# Mutating an antibody against a DUF2283 domain-containing protein

A glutamate on one strand of the target, a DUF2283 domain-containing protein from the Bacteroidota/Chlorobiota group, hydrogen-bonds to the backbone of an antibody loop. Around it lies a site that mixes acidic and hydrophobic side chains. All structures and binding effects described here are computed, not measured.

Target sequence: MKFNYDKETDALYINFIDEPGVDSFEMAPDYIVDVDATGRVLGLEVLNVKKKFNFDSIIFNSLPVKDVQFVGQPI

Starting antibody Fv: VH: EVQLVESGGGLVQPGGSLRLSCAASGFTFSDYEMHWVRQAPGKGLEWVAYIDVGSGSTYYADSVKGRFTISADTSKNTAYLQMNSLRAEDTAVYYCARFAPPFLKFIRAALYWGQGTLVTVSS VL: DIQMTQSPSSLSASVGDRVTITCRASQSVGHVLAWYQQKPGKAPKLLIYSASTLHSGVPSRFSGSRSGTDFTLTISSLQPEDFATYYCQQGNSDPITFGQGTKVEIK

Predicted structure:
């Protein structure tokens, strides 16, 4: 699972499955779901992220992750 | 600030060659797609080619495939368009453009454009 | 290749008019649709991306919408600086393709 943020557009793409998408739908304003041909959700793109989420901290509660990596330059 | 500056346009005879440059600054060059878009006099926009600078992946419009080569030099923050076997229909203003990062699925659009460089292919 | 068909190819309008430009994709492009404004002798300028999201600094009189493969750019009250040529662009599938443009002229 990958979280990709672009500062210029204030957009976040959350990648669940690394496969090519074929369509999309807007599940709510500023929330666009990426889907494959069978309707499987591949990812979620969120727009206007700073108005919606606080990035000061992230809390993992019982998440079964083996490794966490921060890639690229922190702010 | 993001800046894109094209150079290398000019007058060339049919069958000739020309190399365009797009000098980029103000962003991490390898994180983006760099595109060339051309516009013939009095006509609309025509997409030409792109390079994903980080991966080296390229794609070309059918009208230029086999004649044009896009490349990038990360040490110089510069994208290039090598144009060979030029034809009269290649006459256009050539823009370089920087698209949004390729990890964004729905924003694949040109946020920044250069000023353009004119290529004239004439006898 | 995905063909993008704009209509109308040109229109004449007065300051204050509501202007609507349409763009139809030959197959689904999802939400990967952008709108550009271009004035003579200048590079294009991004107005809208993701079908309906205004780019930073674009006036709120501009809006975009999607209905299936049909996309609409609307200028709610035309201003003198809005006389230009407008292009749509899909980025869902390679090759990237533009519409042929819509020229908005003063009446």
């Amino acid at each position: 699972m990958k979280f990709n943020y672009d500062k210029e557009t204030d957009a976040l793409y959350i990648n669940f499955i690394d496969e090519p998408g074929v369509d999309s739908f807007e599940m709510a304003p500023d929330y666009i779901v990426d889907v494959d041909a069978t309707g499987r959700v591949l990812g979620l793109e969120v727009l206007n992220v700073k108005k919606k989420f606080n990035f000061d901290s992230i809390i993992f509660n019982s998440l079964p992750v083996k490794d966490v990596q921060f890639v690229g330059q922190p702010i | 600030e993001v800046q894109l500056v094209e150079s290398g346009g000019g007058l060339v005879q049919p069958g000739g060659s020309l190399r365009l440059s797009c000098a980029a600054s103000g962003f991490t060059f390898s994180d983006y797609e760099m595109h060339w878009v051309r516009q013939a006099p009095g006509k609309g926009l025509e997409w030409v080619a792109y390079i994903d600078v980080g991966s080296g992946s390229t794609y070309y419009a059918d009208s230029v495939k086999g004649r044009f080569t896009i490349s990038a030099d990360t040490s110089k923050n510069t994208a290039y368009l090598q144009m060979n076997s030029l034809r009269a229909e290649d006459t256009a203003v050539y823009y370089c453009a920087r698209f949004a990062p390729p990890f964004l699925k729905f924003i694949r659009a040109a946020l920044y454009w250069g000023q353009g460089t004119l290529v004239t292919v004439s006898s | 290749d995905i063909q993008m068909t704009q209509s109308p190819s040109s229109l004449s309008a007065s300051v204050g008019d509501r202007v609507t430009i349409t763009c139809r994709a030959s197959q689904s492009v999802g939400h990967v649709l952008a709108w550009y404004q271009q004035k003579p002798g200048k590079a294009p300028k991004l107005l809208i991306y993701s079908a309906s999201t205004l780019h930073s600094g674009v006036p709120s009189r501009f809006s975009g919408s999607r209905s299936g493969t049909d996309f609409t750019l609307t200028i709610s009250s035309l201003q003198p600086e809005d006389f230009a040529t407008y292009y749509c662009q899909q980025g869902n599938s390679d090759p990237i393709t533009f519409g042929q443009g819509t020229k908005v002229e003063i009446k």

Numbering is sequential along each chain, and antibody residues are marked heavy or light. The glutamate is target Glu45, which meets heavy Lys105 and Phe106 in CDR-H3. Heavy Arg98 pairs with target Glu8, while CDR-L1 lies along target Asp23 to Glu26.

## Step 1: heavy Phe103Tyr and light His31Leu

With heavy Phe103Tyr and light His31Leu, the predicted interface is about as good as the starting one. In CDR-H3, the tyrosine adds a hydrogen bond to the backbone of target Tyr5. In CDR-L1, the leucine keeps target Ile32 but gives up histidine's other packing and its bonds to target Ser24. Gain and loss may cancel, and neither mutation is kept.

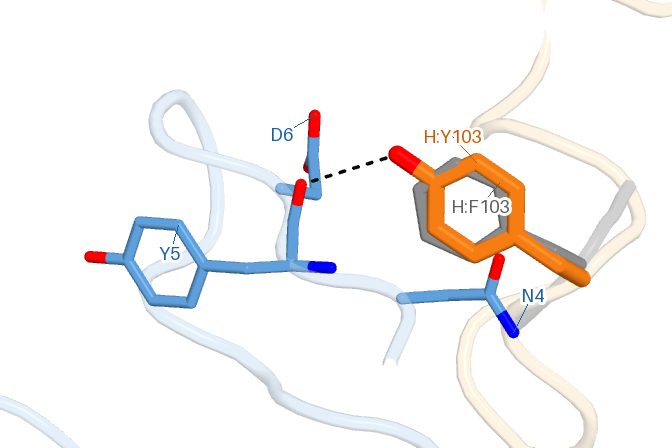
Heavy Phe103Tyr, with the old side chain gray, the new one orange, and target Asn4, Tyr5 and Asp6 blue. Dashes in these pictures mark polar contacts in a single prediction; the description keeps to bonds found in a majority of the models.

## Step 2: heavy Phe103Val and Leu104Tyr

When heavy Phe103Val and Leu104Tyr are applied, binding is expected to weaken. The original pair rests against target Asn4 to Asp6, Ala11 and Glu45. Shrinking one side chain while enlarging its neighbour may spoil that fit, but the mutant cannot be placed reliably. The starting design stays.

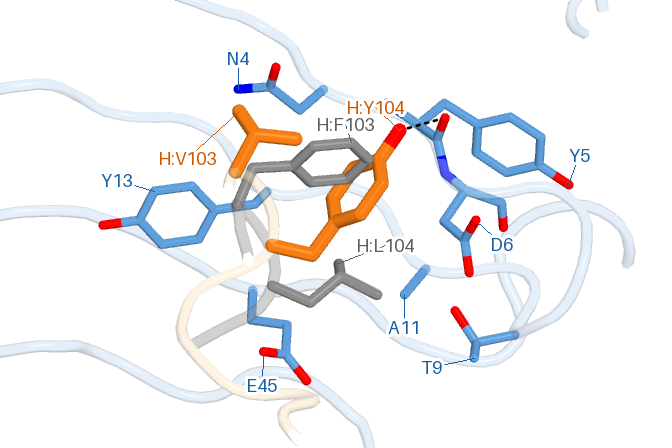
Heavy Phe103Val and Leu104Tyr near target Asn4, Asp6, Ala11 and Glu45.

## Step 3: heavy Tyr32Ile and light Ser28Pro

The computed outcome of heavy Tyr32Ile and light Ser28Pro is essentially no change. The CDR-H1 tyrosine only grazes the target, so it has little to lose. Proline removes a hydrogen bond to target Asp23, suggesting that this bond is dispensable. Both mutations are set aside.

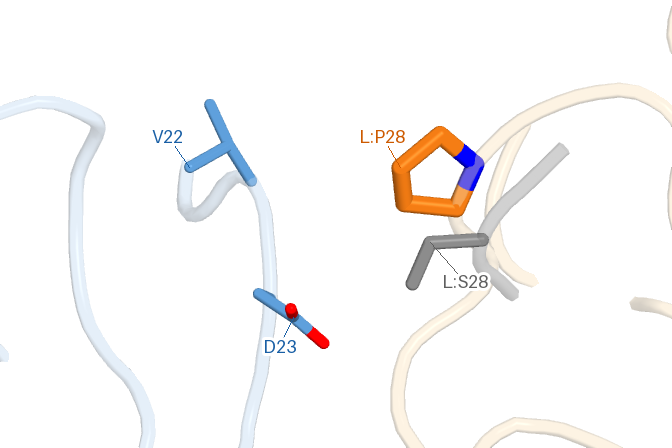
Light Ser28Pro beside target Val22 and Asp23.

## Step 4: heavy Phe103Ala and Lys105Asn

With heavy Phe103Ala and Lys105Asn, the antibody is predicted to bind less tightly. The pair removes the ring lying on target Asn4 to Asp6 and shortens the side chain against target Tyr13. Lost packing is plausible, though the structure is too uncertain to confirm it. Neither is kept.

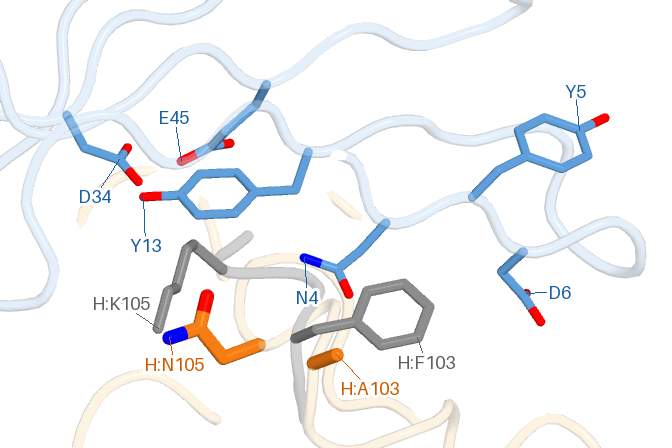
Heavy Phe103Ala and Lys105Asn near target Asn4, Tyr5, Tyr13 and Asp34.

## Step 5: heavy Phe103Tyr and light His31Phe

For heavy Phe103Tyr with light His31Phe, predicted binding holds. The tyrosine again bonds to the backbone of target Tyr5. The phenylalanine covers target Glu26 and Ile32, but the bonds to target Ser24 disappear. The starting design remains the best so far.

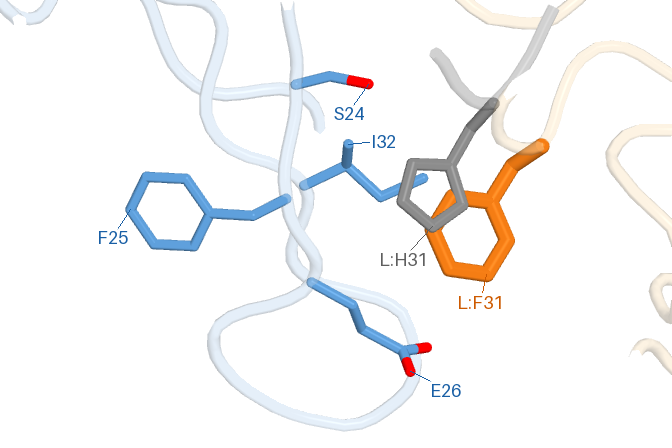
Light His31Phe with target Ser24, Phe25, Glu26 and Ile32.

## Step 6: heavy Phe103Leu and Lys105Leu

Heavy Phe103Leu and Lys105Leu give a poorer predicted interface than the best design so far. Leucine supplies neither a flat ring nor a positive charge for this acidic surface. Either could matter, but no dependable bound structure emerges to tell. The pair is dropped.

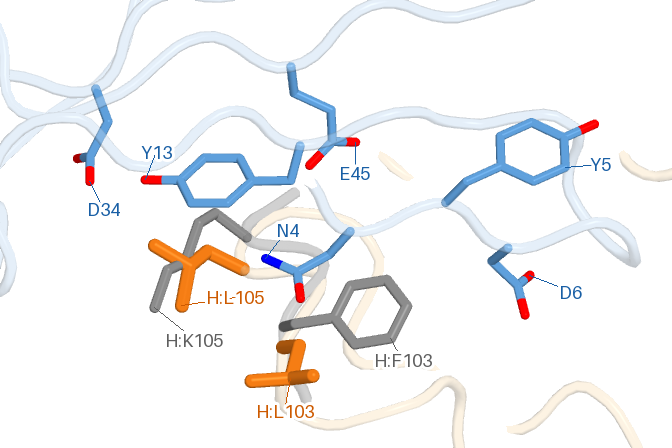
Heavy Phe103Leu and Lys105Leu near target Asp6, Tyr13, Asp34 and Glu45.

## Step 7: heavy Leu104Asn and light Gly30Gln

Once heavy Leu104Asn and light Gly30Gln are made, binding is expected to strengthen. Where leucine simply packs, asparagine hydrogen-bonds to target Glu45 and the backbone of target Ala11, so an amide seems to suit this polar spot. The glutamine extends CDR-L1 onto target Val22 and Asp23, and heavy Lys105 gains a salt bridge to target Asp34. Both mutations are carried forward, their separate shares unknown.

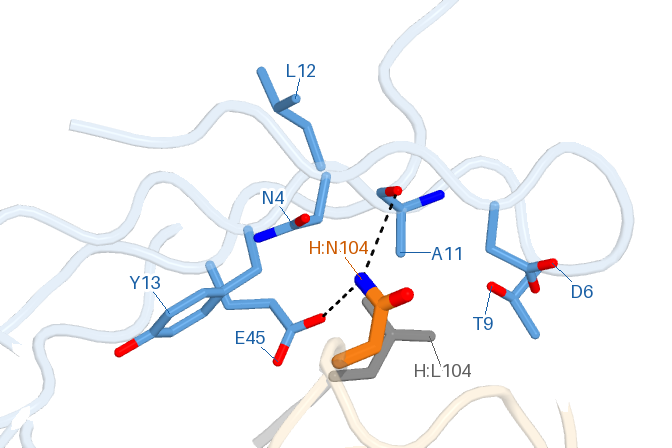
Heavy Leu104Asn among target Asn4, Asp6, Ala11 and Glu45.

## Step 8: heavy Lys105Tyr and light Ser50Val

The modelled result of heavy Lys105Tyr and light Ser50Val is about level with the best design so far. The tyrosine still leans on target Tyr13 but forfeits the hydrogen bond to it and the salt bridge to target Asp34. In CDR-L2, the valine settles against target Leu47, perhaps compensating. Neither is adopted.

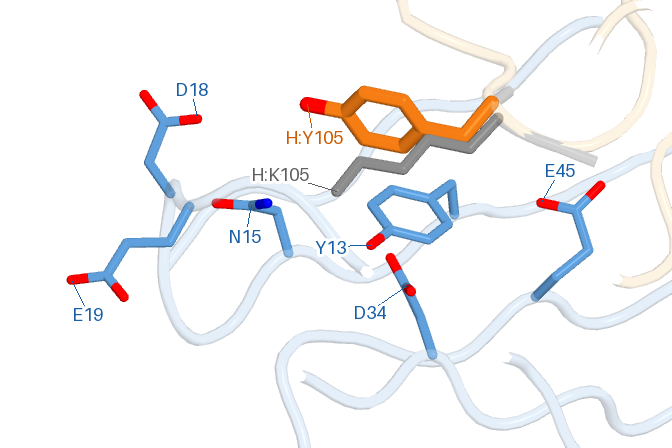
Heavy Lys105Tyr near target Tyr13, Glu19, Asp34 and Glu45.

## Step 9: heavy Leu111Thr and light His31Leu

With heavy Leu111Thr and light His31Leu, the antibody is predicted to bind more tightly. The threonine draws back from target Thr9, and the leucine covers target Glu26 and Ile32. Histidine's bonds to target Ser24 vanish as in step 1, but light Gln30 now takes them over. That handover may explain the different result, although the threonine could also contribute. Both are kept.

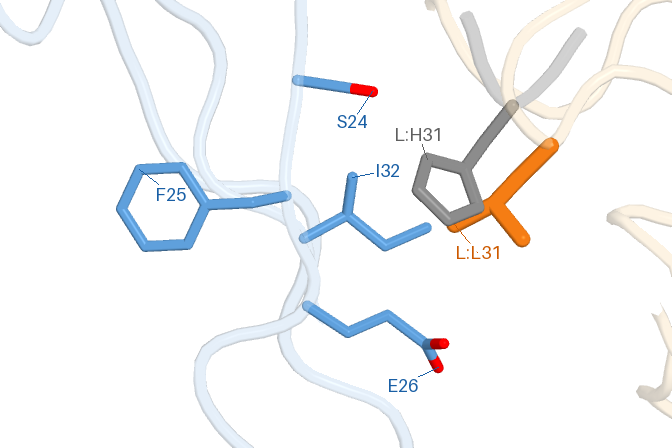
Light His31Leu with target Ser24, Phe25, Glu26 and Ile32.

## Step 10: heavy Phe103Arg

For heavy Phe103Arg alone, predicted binding improves. Arginine rests on target Asn4 just as phenylalanine does, and heavy Lys105 gains a bond to the backbone of target Glu19. The arginine forms no salt bridge, so its own contacts do not explain the gain; longer-range attraction to the acidic site might. It is carried forward.

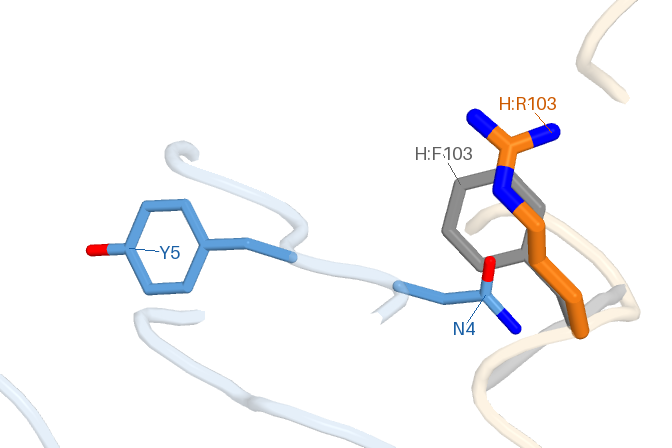
Heavy Phe103Arg beside target Asn4 and Tyr5.

## Step 11: heavy Asn104Leu and light Gln30Arg

Heavy Asn104Leu and light Gln30Arg leave the predicted interface far worse than that of the best design so far. The two amides' hydrogen bonds to target Asn4, Ala11, Glu45 and Ser24 are lost. Light Arg30 pairs with target Asp34 while heavy Lys105 loses that partner, and heavy Arg103 pairs with target Asp6. The new salt bridges apparently cannot cover the losses, and both mutations are rejected.

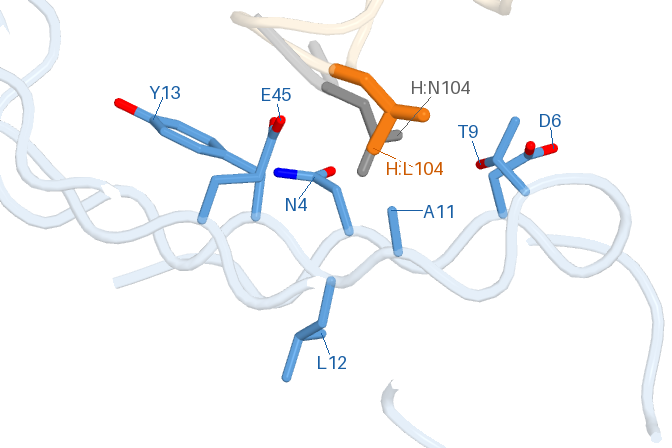
Heavy Asn104Leu among target Asn4, Asp6, Ala11 and Glu45.

## Step 12: heavy Arg103Ile and light Gln30Asp

When heavy Arg103Ile and light Gln30Asp are introduced, binding is expected to weaken sharply. The isoleucine touches target Asn4 and Tyr13. The aspartate still bonds to target Ser24 but sits close to the like-charged target Asp23. Both mutations make the antibody more negative, probably a poor match for this site, and neither is kept.

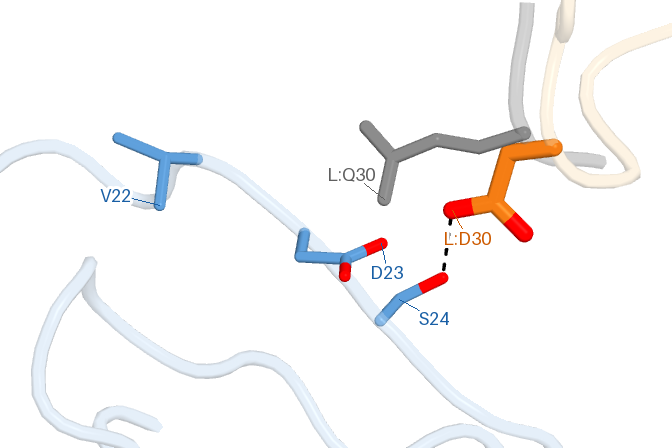
Light Gln30Asp beside target Val22, Asp23 and Ser24.

## Step 13: heavy Ile107Leu and light Ser50Asn

The computed outcome of heavy Ile107Leu and light Ser50Asn is a large loss. The original isoleucine fits against target Thr9 and Ala11, while the serine only brushes target Leu47. Altered branching or a larger polar group might be responsible, but without a reliable structure the cause stays open. Both are discarded.

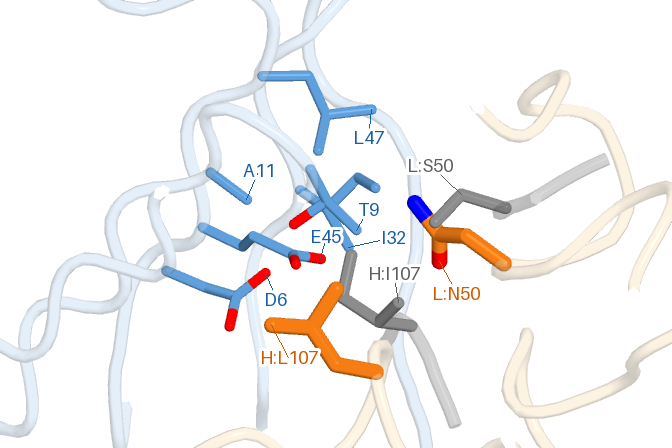
Heavy Ile107Leu and light Ser50Asn near target Thr9, Ala11, Ile32 and Leu47.

## Step 14: heavy Pro101Asn and Tyr112Arg

With heavy Pro101Asn and Tyr112Arg, the antibody is predicted to bind less well. The arginine adds a salt bridge to target Glu8, but the asparagine hardly reaches target Asp6, where proline packs. Removing proline may also loosen CDR-H3. The design from step 10 stands.

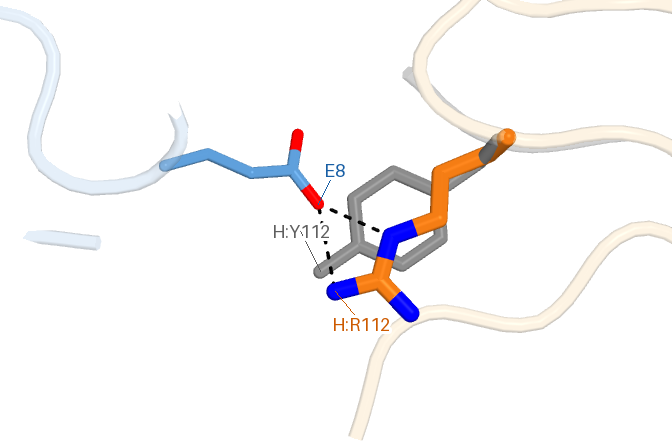
Heavy Tyr112Arg beside target Glu8.

## Step 15: heavy Tyr112Arg and light Leu31Tyr

For heavy Tyr112Arg with light Leu31Tyr, predicted binding improves. The arginine again pairs with target Glu8, which also gains a hydrogen bond from light His55. The broader tyrosine adds target Phe25 to leucine's contacts. Both are kept, with neither effect isolated, and the contrast suggests that heavy Pro101Asn is the liability in step 14.

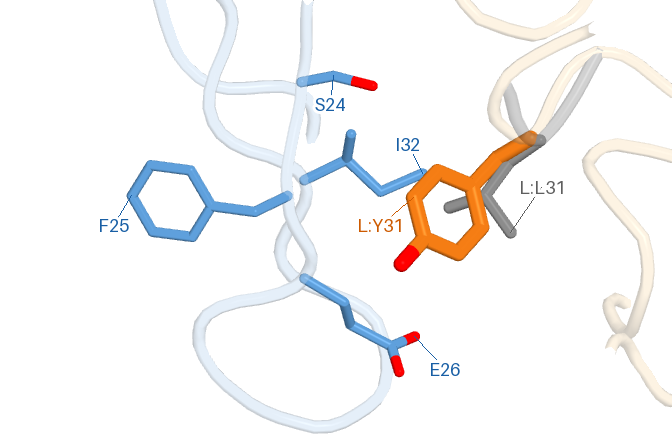
Light Leu31Tyr with target Ser24, Phe25, Glu26 and Ile32.

## The resulting design

The best design overall combines heavy Phe103Arg, Leu104Asn, Leu111Thr and Tyr112Arg with light Gly30Gln and His31Tyr. It is predicted to bind far better than the start, and its interface is modelled with confidence.

Final sequence: VH: EVQLVESGGGLVQPGGSLRLSCAASGFTFSDYEMHWVRQAPGKGLEWVAYIDVGSGSTYYADSVKGRFTISADTSKNTAYLQMNSLRAEDTAVYYCARFAPPRNKFIRAATRWGQGTLVTVSS VL: DIQMTQSPSSLSASVGDRVTITCRASQSVQYVLAWYQQKPGKAPKLLIYSASTLHSGVPSRFSGSRSGTDFTLTISSLQPEDFATYYCQQGNSDPITFGQGTKVEIK

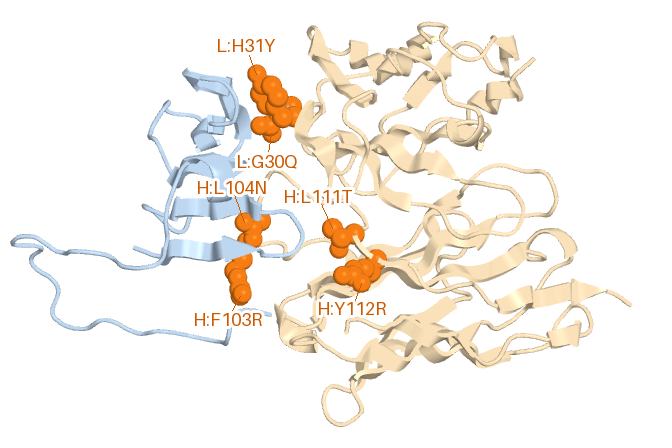
The final complex, with the target pale blue, the antibody pale orange and the mutated side chains as orange spheres.

## What this target wants from a binder

The predictions favor a CDR-H3 that combines hydrogen bonds with positive charge. Heavy Asn104 reaches the target backbone and target Glu45, heavy Arg98 and Arg112 pair with target Glu8, and arginine outdoes phenylalanine at heavy 103. Heavy Lys105 pairs with target Asp34, although tyrosine is tolerated there alongside light Val50. Heavy Pro101, Ile107 and the untested Phe106 supply packing.

On the light chain, the favored arrangement has glutamine at 30 bonding to target Ser24, and tyrosine at 31 spreading across target Phe25, Glu26 and Ile32.

The predictions argue against an acid beside target Asp23, aliphatic side chains at heavy 103, replacing heavy Pro101 or Ile107, and trading the amides' hydrogen bonds for extra salt bridges. Each of these cautions comes from paired mutations, so the blame on any single residue is an inference.